Scientist: How does a binder grip a site where a loop and two aromatic rings lie among charged helical side chains? The target is a Tsi6 domain-containing protein from Pseudomonadota: MKSIDAVQRALALARTRAGKTPGFPLYASCVAQLEYLLSNLDGSVPVDRPKLRTFTIGHYAVREFEESDEELARALKDAYLIASKLADGVKVT

The starting design is an 84-residue minibinder: MTVEEAARRFERAWEEVKGKFSPSIRRYMDQALRKAREYLASSPDGRASPETKKALLAALNFMMTAFPDDPELKELYNAVKAAQ

Here is the predicted structure of the unmutated complex.
Amino acid sequence: MKSIDAVQRALALARTRAGKTPGFPLYASCVAQLEYLLSNLDGSVPVDRPKLRTFTIGHYAVREFEESDEELARALKDAYLIASKLADGVKVT
Amino acid sequence: MTVEEAARRFERAWEEVKGKFSPSIRRYMDQALRKAREYLASSPDGRASPETKKALLAALNFMMTAFPDDPELKELYNAVKAAQ
Repeated sequence: MKSIDAVQRALALARTRAGKTPGFPLYASCVAQLEYLLSNLDGSVPVDRPKLRTFTIGHYAVREFEESDEELARALKDAYLIASKLADGVKVT
Repeated sequence: MTVEEAARRFERAWEEVKGKFSPSIRRYMDQALRKAREYLASSPDGRASPETKKALLAALNFMMTAFPDDPELKELYNAVKAAQ
């Protein structure tokens, strides 16, 4: 799976969850982080490495969602790995 | 069933499983249920406000995501959604 497709999948899941449970701060945070990450991958916004290094979606996947929403947790882990690679200047495909 | 009865049953279901969840999720769910109970207790006509229905449905949606095959959660969701 290409990196942009993995991020698009995670964003679609997070948006669906946020729509069904509005006002839950963790879903809103996931949506915001994934929208930013997607904008880096589609070239519309330059990569801000310090911003990517502050991402919490990996923490949310492990600490908040792994047992309650396995599908979202896995998607967030995949997206977080991509964000980490961009933050380190590593090429993503 | 009434929204008040659905909220009480939902709170009991939540209390049975809340130990599985992080402190952040527990705080969100406990706050949503507490606010719903307080509003319903103070309602002059016993009807759920739109805000109370919305909060309960959001919390029930979270629980149905975590427990997708639980028929009681679906029953409670439908009762809250249908209420006046």

Colleague: Each mutant is compared with the incumbent, the best design so far. All structures and binding effects here are computed, not measured.

Scientist: Binder A58, in helix 3, rests against target T21 and hydrogen-bonds to it through the backbone. Is A58H better, worse or the same for binding?

Colleague: Far worse, by prediction. No reliable pose emerges; perhaps histidine is too bulky to fit beside the target loop.

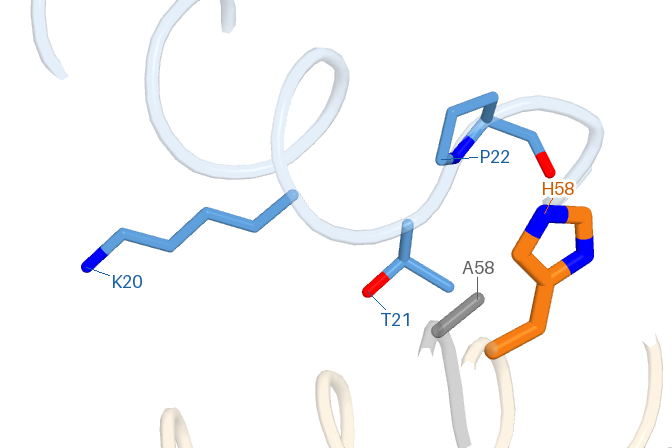
A58H near target K20, T21 and P22, with the old side chain gray, the new one orange and target residues blue. Only one of the repeated predictions is pictured each time, with dashes for its possible hydrogen bonds; the text counts only contacts that most of the models share.

Scientist: In helix 3, binder N61 touches target K20 and hydrogen-bonds to its backbone, while binder T65 meets target R17 and D69. Would N61E with T65A disrupt binding?

Colleague: Yes, predicted binding is severely disrupted, with no clear placement. Glutamate lacks asparagine's hydrogen-bond donor and alanine offers less surface, but either could be responsible.

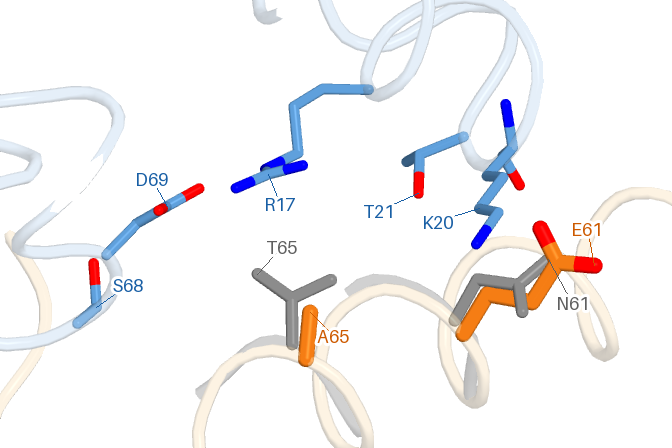
N61E and T65A, overlaid on the earlier pose, near target R17, K20 and D69.

Scientist: Binder S24, in helix 2, only grazes target E64. Does S24N improve recognition?

Colleague: Yes, predicted recognition improves, and this becomes the incumbent. N24 hydrogen-bonds to target E64, probably because the longer side chain brings a donor within reach of the carboxylate.

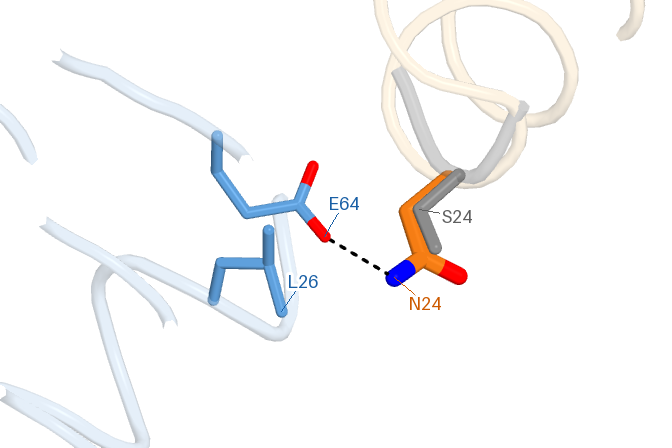
S24N beside target L26 and E64.

Scientist: Binder T65 still lies against target R17 and D69. Would you expect T65N to loosen the hold?

Colleague: Yes, the modelled hold loosens. N65 keeps target R17 but loses D69, which may outweigh new packing between binder S22 and target E64.

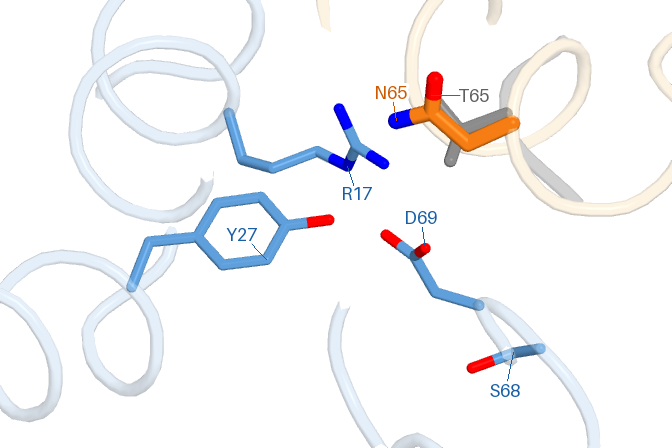
T65N among target R17, Y27, S68 and D69.

Scientist: Binder loop residue F21 leans on target S68. Does F21H bind better, worse or the same?

Colleague: Much worse, as computed, and its position is uncertain. The smaller, more polar ring may support the binder loop less well.

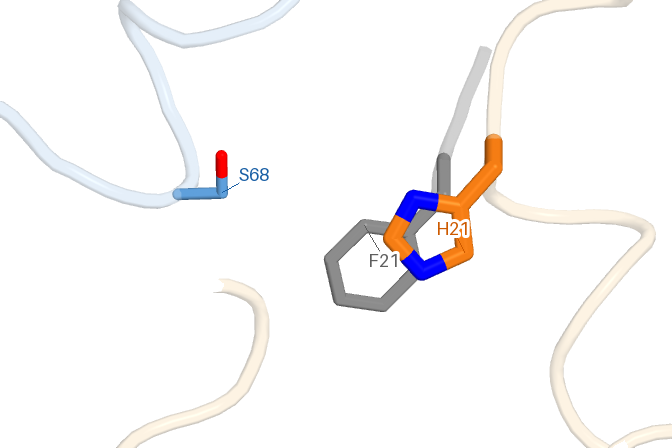
F21H beside target S68.

Scientist: Binder A66, in helix 3, also touches target S68. Would A66Y disrupt binding?

Colleague: Yes, heavy disruption is predicted. No convincing complex forms, suggesting too little room there for tyrosine.

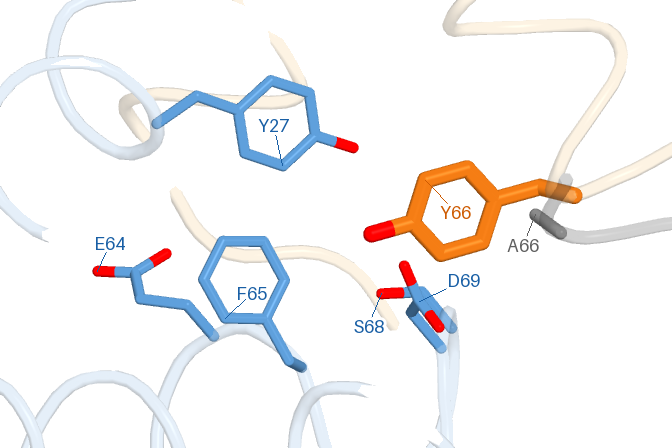
A66Y, overlaid on the earlier pose, near target Y27, F65 and S68.

Scientist: In helix 2, binder N24 hydrogen-bonds to target E64, and binder I25 contacts target F24 and E64. Does N24G with I25S improve recognition?

Colleague: No, predicted recognition worsens sharply, leaving the pose unresolved. The pair removes a donor and a hydrophobic contact, and glycine may weaken the helix; these effects cannot be separated.

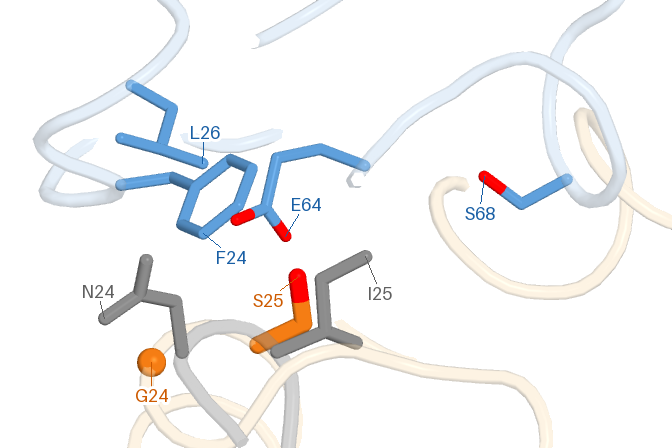
N24G and I25S near target F24, L26 and E64.

Scientist: Binder A58 has its packing and backbone hydrogen bond with target T21. Would A58P loosen the hold?

Colleague: Yes, it is expected to loosen. P58 keeps both interactions and adds target P22, but binder A66 loses target S68. Proline's ring may shift helix 3, trading one contact for another.

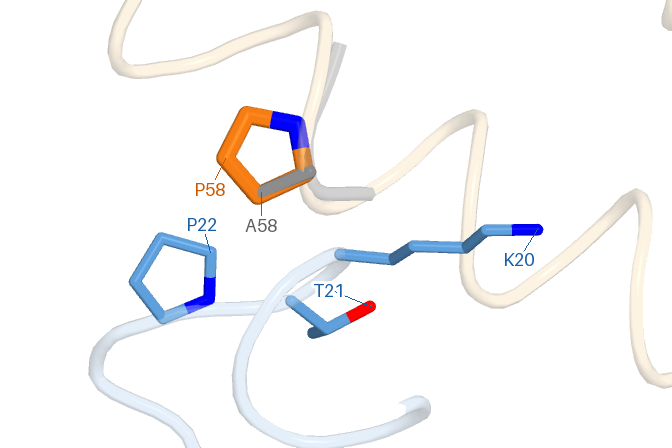
A58P beside target K20, T21 and P22.

Scientist: Binder loop residue S22 hydrogen-bonds to target E64, and binder N61 to the backbone of target K20. Is S22R with N61I better, worse or the same?

Colleague: Far worse in the prediction, with no dependable pose. Isoleucine's side chain cannot hydrogen-bond and arginine may overshoot serine's partner, though neither is tested alone.

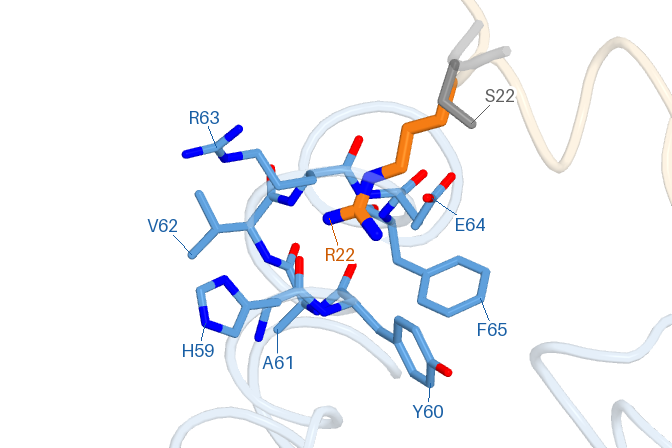
S22R, overlaid on the earlier pose, near target R63, E64 and F65.

Scientist: In the incumbent's helix 3, F62 only brushes target T21, F24, Y27 and S68. Would F62M disrupt binding?

Colleague: No, it greatly enhances predicted binding and joins S24N in the incumbent. M62 nestles against target F24 and Y27, while binder S22 gains packing with target E64, and binder I25 with target F65. Flexible methionine probably fits against these aromatics better than a rigid ring, letting its neighbors settle closer.

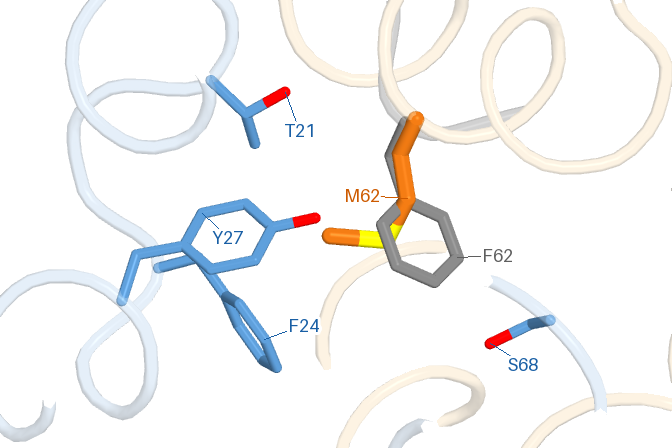
F62M among target T21, F24, Y27 and S68.

Scientist: Binder N61 still engages target K20, and binder T65 target R17 and D69. Does N61S with T65K improve recognition?

Colleague: No, computed recognition falls steeply, without a trustworthy arrangement. Serine may be too short to reach the target backbone, or lysine may be repelled by target R17.

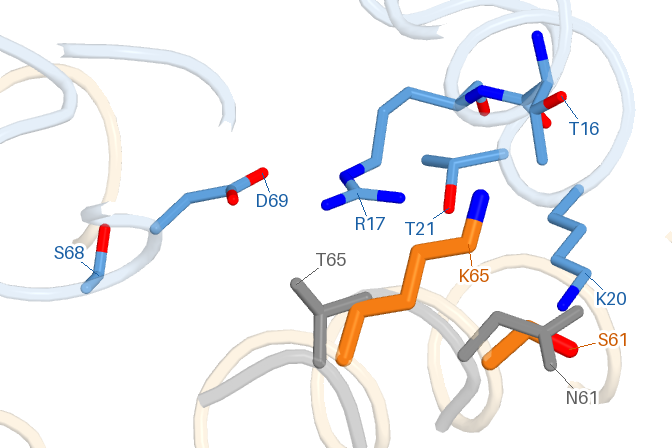
N61S and T65K, overlaid on the earlier pose, near target R17, K20 and D69.

Scientist: Binder F10, in helix 1, has no consistent target contact, while binder T65 touches target R17 and D69. Would F10L with T65N loosen the hold?

Colleague: No, the predicted hold tightens, and both substitutions enter the incumbent. N65 retains both contacts and hydrogen-bonds to target Y27. Binder N24 gains target F24, and binder Y28 gains target G23 and a hydrogen bond to the backbone of target P22. L10 still makes no consistent contact. Since T65N alone fares worse earlier, its value may depend on M62, L10 or both, and neither new substitution earns sole credit.

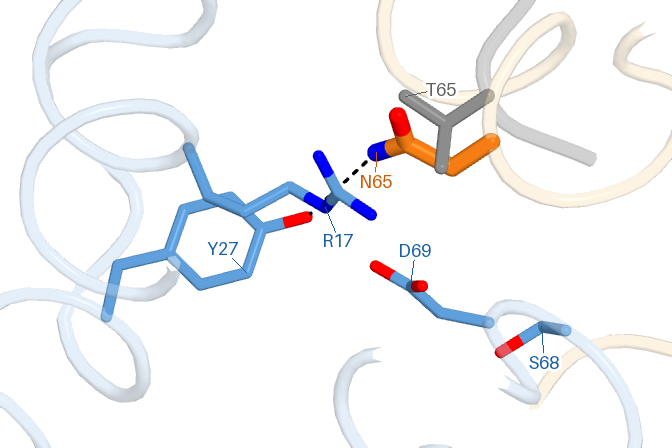
T65N with target R17, Y27, S68 and D69.

Scientist: Binder A58 remains against target T21, backbone hydrogen bond intact. Is A58V better, worse or the same?

Colleague: Worse, as modelled. V58 touches target T21 without that bond; binder N24 loses target F24 and L26, and binder Y28 loses target G23. The branched side chain may wedge the surfaces apart.

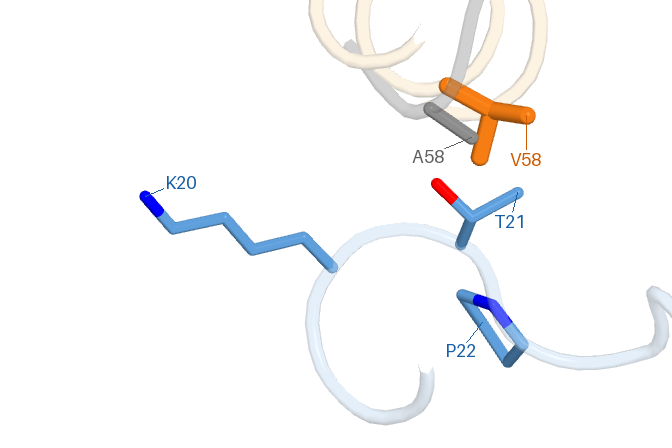
A58V beside target K20, T21 and P22.

Scientist: Would A58R, replacing that same alanine against target T21, disrupt binding?

Colleague: Yes, predicted binding suffers greatly. R58 contacts target P22 instead of T21. Together with histidine, proline and valine, this suggests the position has little room to spare.

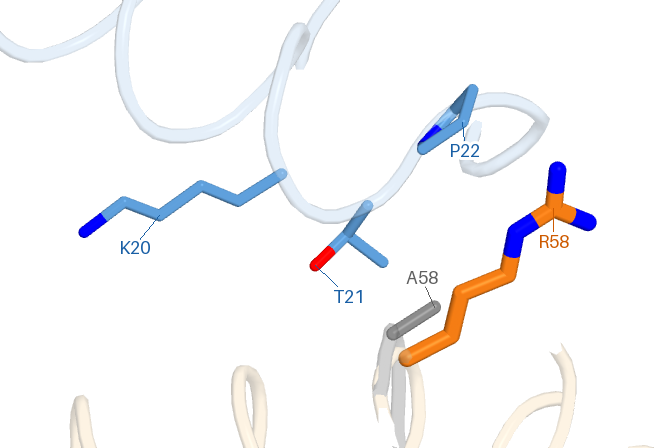
A58R beside target K20, T21 and P22.

Scientist: Binder S22 touches and hydrogen-bonds to target E64, and binder I25 sits against target F24 and F65. Does S22P with I25L improve recognition?

Colleague: No, modelled recognition is much poorer, and no pose is credible. Proline removes the hydroxyl and leucine changes the hydrophobic shape; either might spoil the fit.

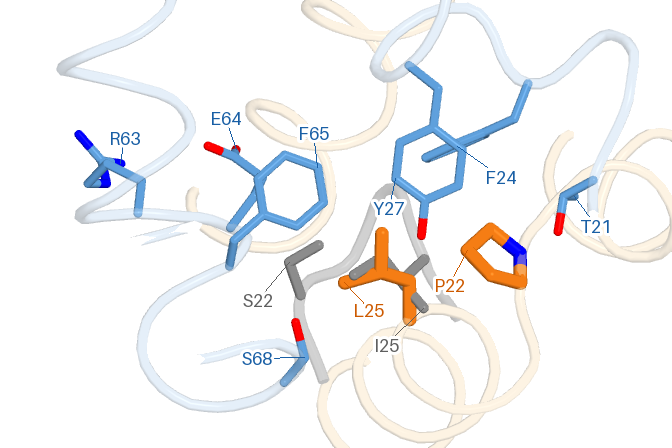
S22P and I25L near target F24, E64 and F65.

Scientist: Binder N65 contacts target R17 and D69 and hydrogen-bonds to target Y27. Would you expect N65W to loosen the hold?

Colleague: Yes, the predicted hold loosens greatly. The binder adopts a different pose, with W65 against target A32, Q33, K51 and F55 and hydrogen-bonded to target T54, including its backbone. Tryptophan probably cannot fit the original polar niche.

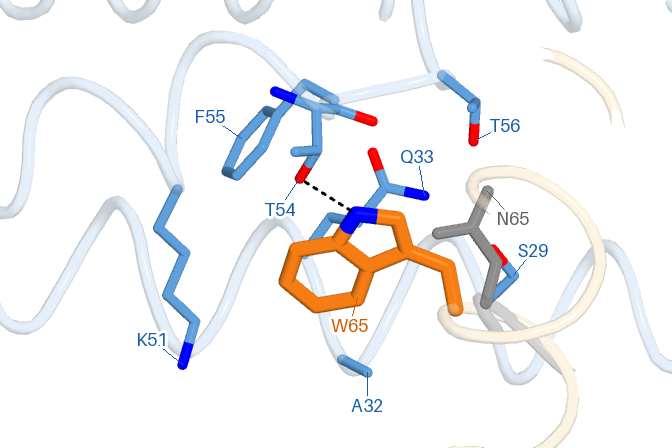
N65W, with the old binder overlaid on the new pose, near target A32, Q33, K51, T54 and F55.

Scientist: Which design is best overall?

Colleague: The one carrying F10L, S24N, F62M and T65N. Its modelled interface is confident, and it is predicted to bind far better than the start: MTVEEAARRLERAWEEVKGKFSPNIRRYMDQALRKAREYLASSPDGRASPETKKALLAALNMMMNAFPDDPELKELYNAVKAAQ

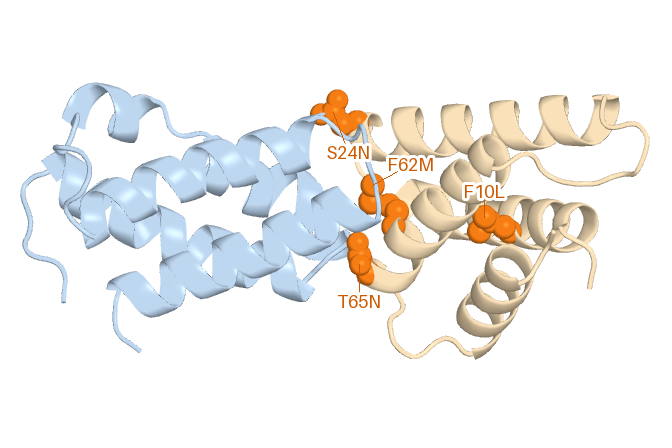
The final complex, with the target pale blue, the binder pale orange and side chains that differ from the start as orange spheres.

Scientist: What does this target want from a binder?

Colleague: The predictions favor a hydrophobic center, with flexible binder M62 against target F24 and Y27, and branched binder I25 against target F24 and F65. Around it they favor short, neutral hydrogen-bonding side chains: binder S22 and N24 for target E64, binder N61 for the backbone of target K20, and binder N65 for target Y27, this last favored only alongside binder L10 and M62. The evidence for binder positions 22, 25 and 61 rests on contacts and paired substitutions.

They also favor keeping binder F21 by target S68, binder Y28 along the target loop, and small alanines at binder positions 58 and 66. They disfavor extra bulk at those alanines, histidine at 21, tryptophan at 65, and pairs of substitutions that remove the hydrogen-bond partners of target E64 or K20.